# Swap by swap: a minibinder against a Sulfuricurvum Fe-S oxidoreductase

The target was an Fe-S oxidoreductase from an unclassified Sulfuricurvum.

Target sequence: MQTVIPATATTPKITIDKSRNFFSFEGESFPEDVKAFFDPIMSPIESHLRSLNDSQVTFEFFLTYFNSASTKVFFNLFTLLEDVSEFNLINVDWKFHAEDDTAEEFGREFQEDLSNVNFNFVAI

Starting minibinder sequence: MRERLRRQLRMTMRYLAVILEARAEFEDDGPDNDDDTDARYLRFLTRIEIRLRRRIFRLSAALQ

Every structure and binding effect described here was predicted by computation, and none was measured.

## Round 1: E to Q at position 25

Swapping E to Q at position 25, in the binder's first helix, left predicted affinity about the same. E25 had hydrogen-bonded to target S68, whereas the neutral glutamine found no lasting partner. That bond apparently contributed little, and the starting design remained the baseline.

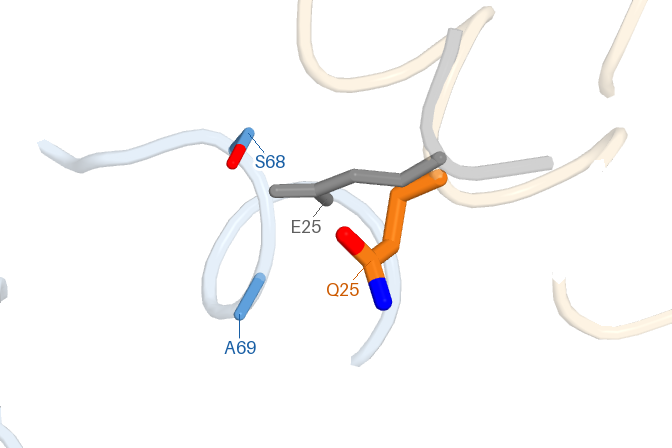
E to Q at position 25 near target S68 and A69, with the old side chain in gray, the new one in orange and target residues in blue. These views use one predicted model apiece and draw its polar contacts as dashes; the discussion ignores those that don't recur across predictions.

## Round 2: Y to L at position 15, V to I at position 18

Together, Y to L at position 15 and V to I at position 18 were predicted to weaken binding, and both were dropped. L15 still lay against target T102 and F106, but lost the tyrosine's contact with target Y65 and its hydrogen bond to the T64 backbone. I18 kept the valine's partners, target Y65, N67 and S68.

The second helix also lost contacts, including that of binder F44 with target T71. The larger isoleucine may have shifted how the binder sat, but neither swap was tested alone.

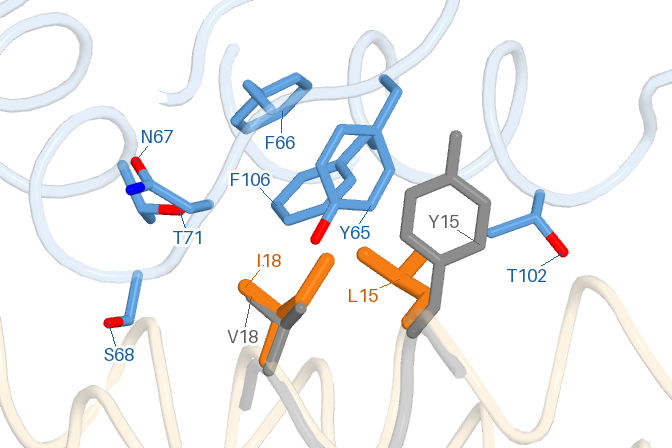
Y to L at position 15 and V to I at position 18, with target Y65, N67, S68, T102 and F106.

## Round 3: M to R at position 11

M to R at position 11 made no real difference to predicted binding and was not kept. The methionine had no stable contact with the target, and the arginine only grazed target D100, despite their opposite charges.

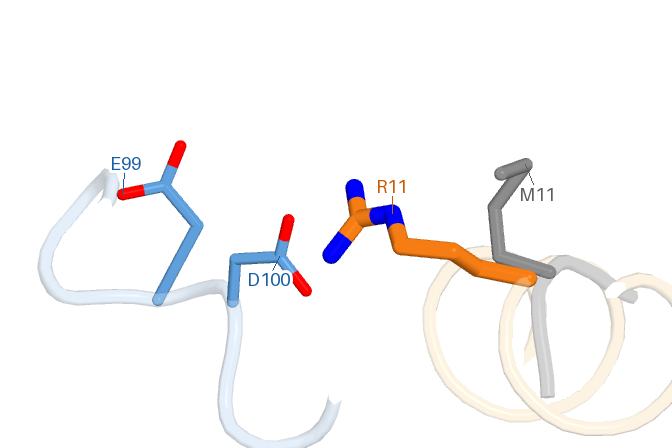
M to R at position 11, beside target E99 and D100.

## Round 4: E to K at position 25, Y to K at position 41

Predicted affinity fell sharply with E to K at position 25 plus Y to K at position 41, so the baseline stood. On the binder's second helix, Y41 had rested against target K72 and F75. K41 still reached F75, but put a positive charge near that of K72. Binder K25 lost the hydrogen bond to target S68, and binder F44 slipped off target T71.

Since losing the S68 bond was tolerated in round 1, repulsion and the missing ring at position 41 seemed the likelier causes, although a cost from K25 could not be excluded.

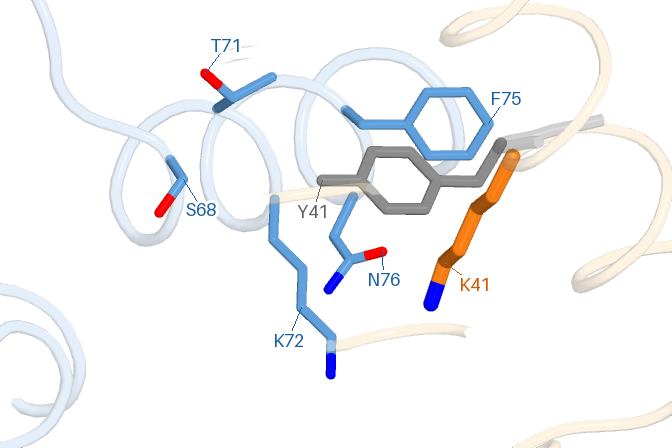
Y to K at position 41, with target T71, K72, F75 and N76.

## Round 5: Q to R at position 8

With Q to R at position 8, predicted affinity held steady. The glutamine on the first helix had only brushed target E99, while the arginine formed a salt bridge with target D101. Exposed charge pairs often gain little over their interactions with water, which may explain the result. The swap was left out.

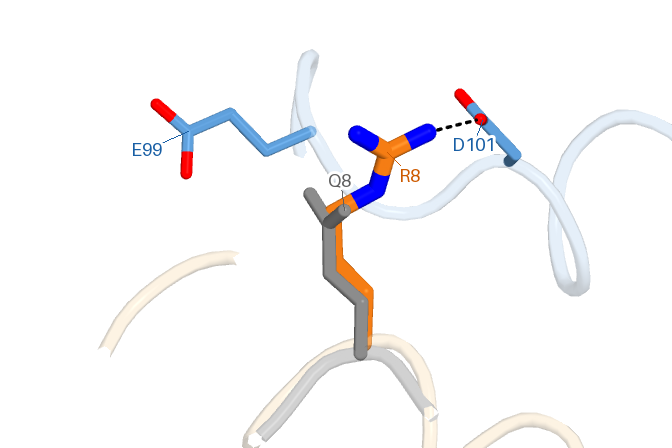
Q to R at position 8, near target E99 and D101.

## Round 6: I to M at position 48

I to M at position 48 was predicted to strengthen binding and entered the baseline. Both side chains packed from the second helix against target F106 and E109. Nearby, binder R51 gained packing against target E109, and binder R55 gained a salt bridge with target D101.

Methionine is longer and more flexible than the beta-branched isoleucine. It plausibly fitted the same surface more comfortably and let its neighbours settle.

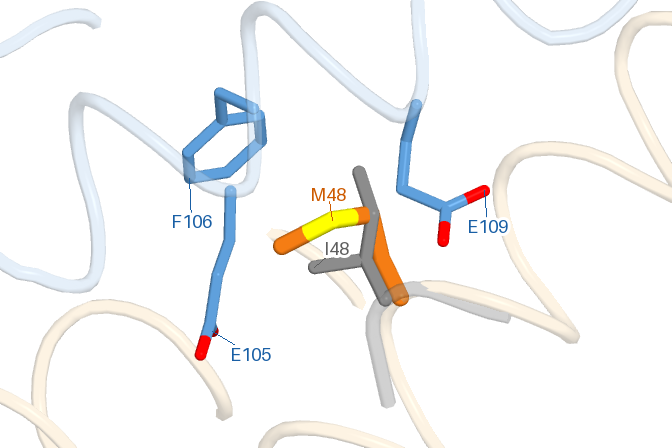
I to M at position 48, with target E105, F106 and E109.

## Round 7: M to R at position 11

On the baseline carrying M48, M to R at position 11 brought neither a predicted gain nor a loss. This time the arginine made a salt bridge with target D100 and a hydrogen bond to the backbone of target T64. The methionine had made no persistent contact, yet the added bonds gave no clear advantage, and M11 stayed.

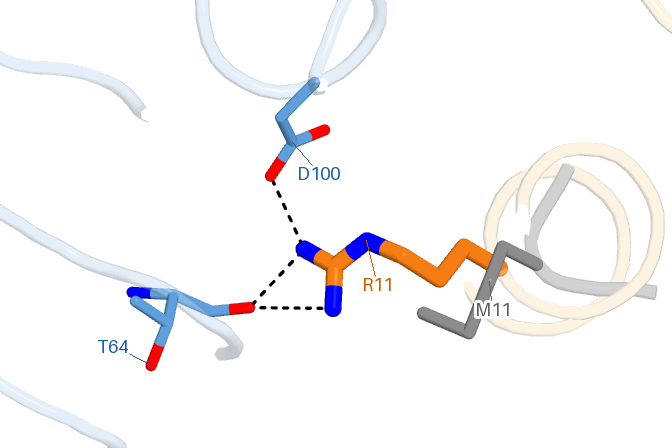
M to R at position 11, with target T64 and D100.

## Round 8: T to N at position 37

Predicted binding was essentially unchanged by T to N at position 37. The threonine on the second helix had skimmed target F75, N76 and T79, and the asparagine hydrogen-bonded to T79. This looked like an even trade at the rim of the interface, and it was not carried forward.

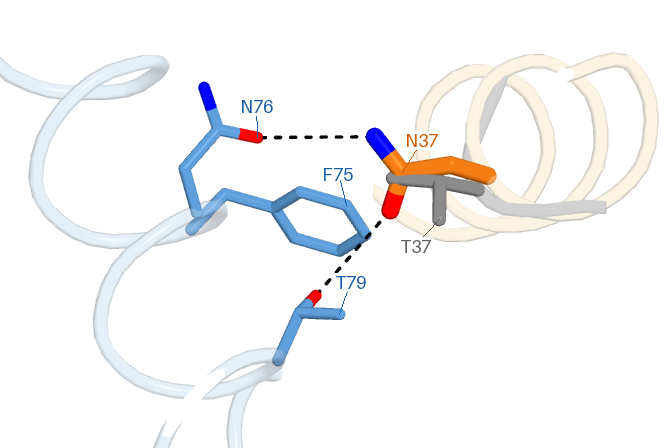
T to N at position 37, near target F75, N76 and T79.

## Round 9: T to I at position 12, L to A at position 52

The combination of T to I at position 12 and L to A at position 52 was expected to reduce affinity and was discarded. Both original residues had lightly touched target T102. I12 still did, while A52 no longer reached it.

Elsewhere, binder Y15 lost its bond to the target T64 backbone, binder I19 left target F106, and binder F44 left target T71. New salt bridges from binder R47 and R51 to target E112 evidently did not compensate. One or both original residues may have helped position the helices.

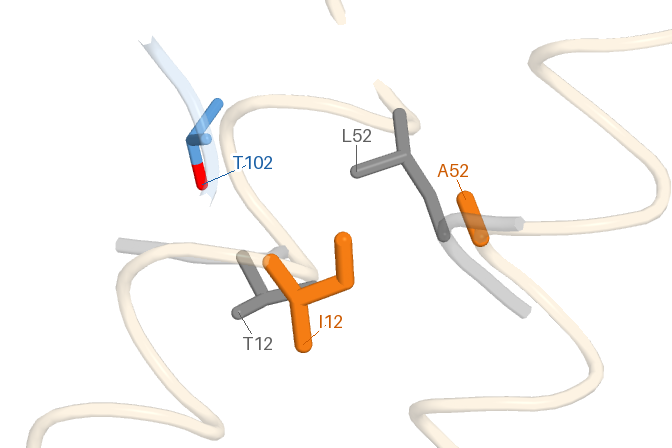
T to I at position 12 and L to A at position 52, with target T102.

## Round 10: F to N at position 44

F to N at position 44 produced a large predicted loss, so the phenylalanine stayed. Its ring had nestled among target T71, F75, F106, E109 and F110. Asparagine retained only the packing against F75 and bonded to the E109 backbone, while binder R47 lost its own bond to that backbone.

A small polar amide was probably a poor filler for this largely aromatic pocket, even with binder M48 now reaching target F110.

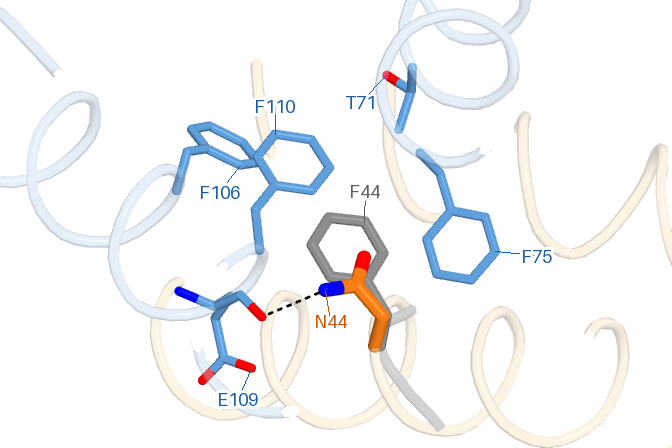
F to N at position 44, among target T71, F75, F106, E109 and F110.

## Round 11: R to L at position 14

Swapping R to L at position 14 hardly moved predicted affinity. Either side chain lay against target Y65, suggesting that this first-helix contact relied on the arginine's hydrocarbon stretch more than its charge. The baseline kept R14.

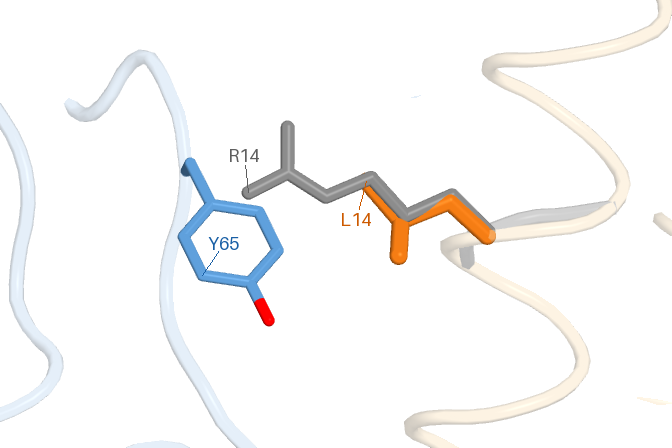
R to L at position 14, beside target Y65.

## Round 12: Y to H at position 15

Y to H at position 15 was predicted to leave binding much as it was, and was not adopted. Histidine preserved the packing against target T102 and F106 but lost the hydrogen bond to the target T64 backbone. Binder R43 meanwhile paired with target D113. The tyrosine's bond thus appeared dispensable, or at least easy to offset.

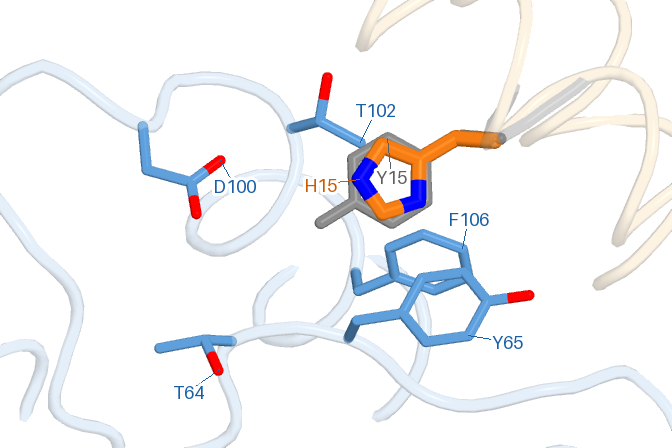
Y to H at position 15, with target T64, Y65, T102 and F106.

## Round 13: R to N at position 55

Predicted affinity rose with R to N at position 55, which joined M48 in the baseline. The arginine, late in the second helix, had formed salt bridges with target D101 and E105. Asparagine replaced them with a hydrogen bond to E105, and binder R40 lost its packing against target F75.

These contacts did not explain the gain. Possibly the long, charged arginine cost more to immobilize and strip of water than its bridges repaid.

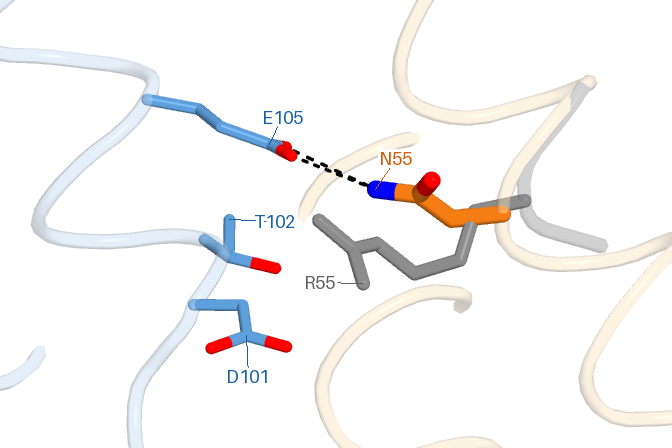
R to N at position 55, with target D101, T102 and E105.

## Round 14: R to N at position 47, R to K at position 51

Pairing R to N at position 47 with R to K at position 51 had no clear effect on predicted binding, and neither was kept. N47 gave up salt bridges to target E109 and D113 but still packed against and hydrogen-bonded to E109. K51 preserved the salt bridge from its position to E109. New contacts, including one between binder R43 and target D113, may have made up the difference.

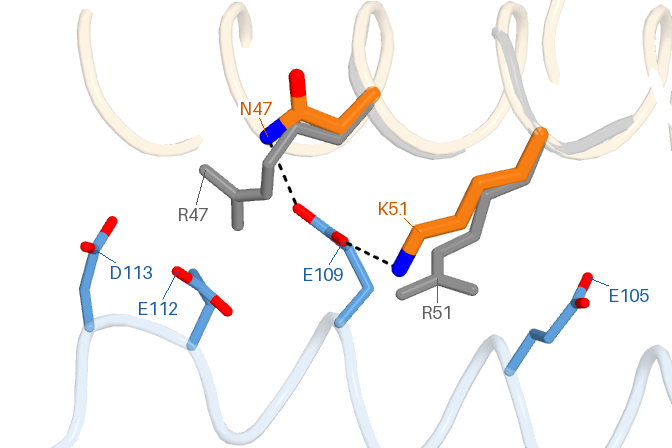
R to N at position 47 and R to K at position 51, with target E105, E109, E112 and D113.

## Round 15: M to R at position 11

Tried on the baseline carrying M48 and N55, M to R at position 11 again left predicted affinity level. Unlike the unengaged methionine, arginine packed against target D100, formed a salt bridge with it and bonded to the target T64 backbone. Even this fuller engagement brought no evident benefit, so M11 remained.

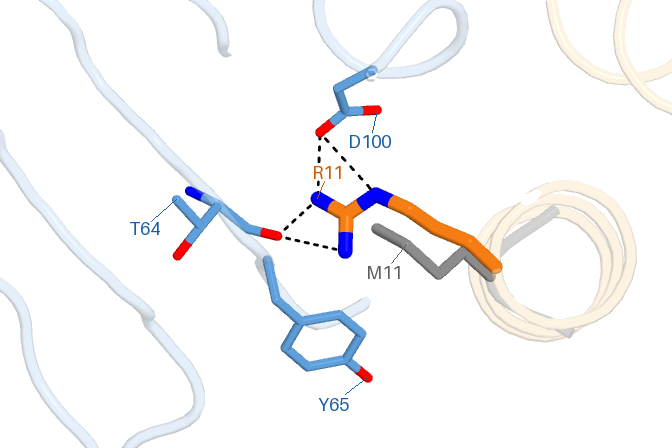
M to R at position 11, near target T64, Y65 and D100.

## Round 16: Y to G at position 15, N to M at position 55

Y to G at position 15 together with N to M at position 55 was expected to enhance affinity, and the pair became part of the baseline. Glycine lost the tyrosine's contacts with target T64 and Y65 and scarcely reached T102 and F106. M55 exchanged a hydrogen bond for packing against target D101 and E105.

Elsewhere, binder R4 met target E99, binder T12 bonded to target T102, and binder M48 reached target E105, while binder R47 and R51 stopped packing against target E109. Removing the ring may have let the first helix sit closer, and methionine may have suited the carbon portions of the acidic side chains. Neither swap could be credited alone.

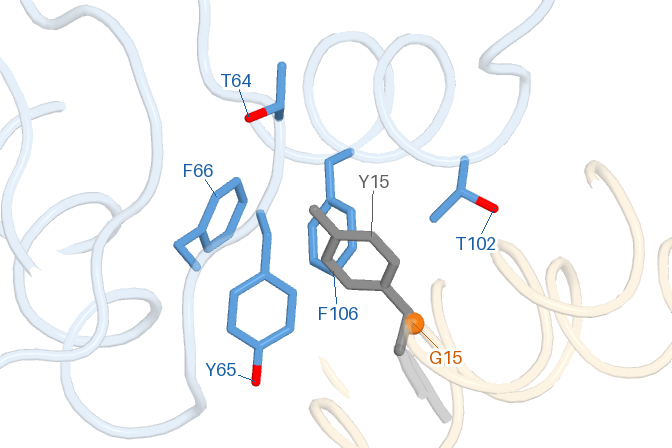
Y to G at position 15, with target T64, Y65, T102 and F106.

## Round 17: R to K at position 47, R to I at position 51

No appreciable change in predicted affinity followed R to K at position 47 and R to I at position 51, so the baseline was retained. K47 formed a salt bridge with target E112 in place of the arginine's bridges to E109 and D113. I51 lost the bridge to target E105 but packed against E105 and E109. Binder R43 again picked up target D113, suggesting that this acidic stretch accepted several arrangements.

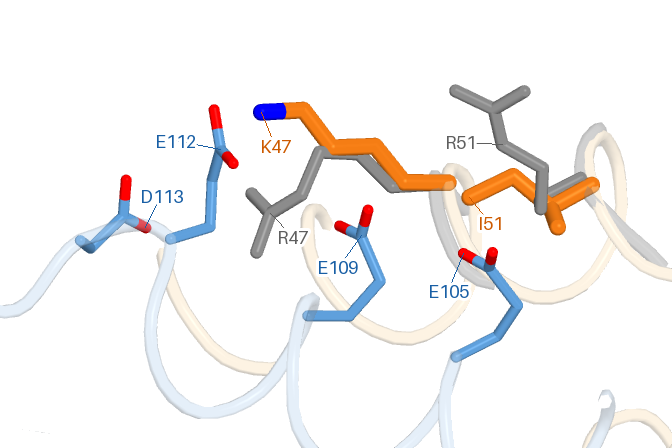
R to K at position 47 and R to I at position 51, with target E105, E109, E112 and D113.

## The resulting design

The best design came from round 16 and differed from the start by Y to G at position 15, I to M at position 48 and R to M at position 55. It was predicted to bind far more strongly than the starting design, and its interface was modelled with confidence.

Final sequence: MRERLRRQLRMTMRGLAVILEARAEFEDDGPDNDDDTDARYLRFLTRMEIRLRRMIFRLSAALQ

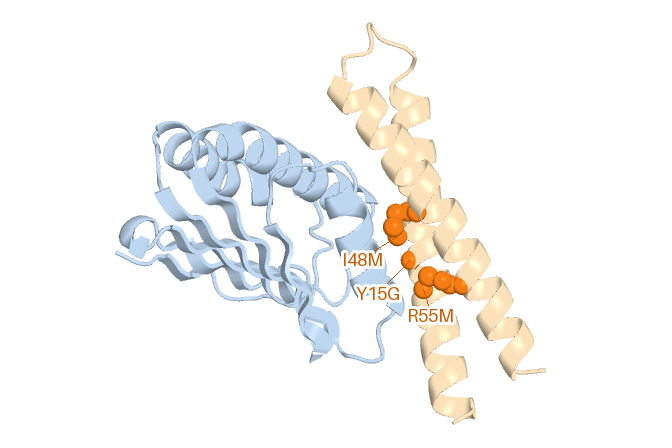
The whole final complex, with the target in pale blue, the binder in pale orange and side chains that differ from the start as orange spheres.

## What this target wants from a binder

The predictions favored a nonpolar core on the binder's second helix. The clearest requirement was F44, whose ring sat among target F75, F106 and F110. Next to it, flexible methionine at position 48 did better than isoleucine, and Y41 probably helped by lying against target K72 and F75. At position 55, uncharged side chains were favored despite the acidic surroundings: first asparagine, then methionine in combination with G15.

On the first helix, the best model kept V18 against target Y65, N67 and S68, and I19 against target F106. Position 15 needed no large side chain, at least alongside M55.

The predictions argued against a small polar residue at position 44 and, less directly, a positive charge at position 41 near target K72. They also disfavored the binder combinations L15 with I18 and I12 with A52. Extra polar contacts from positions 8, 11 and 37 brought no predicted gain, and positions 14, 47 and 51 tolerated the replacements tried. Overall, predicted affinity seemed to depend more on a good fit around the target's aromatic patch than on added salt bridges.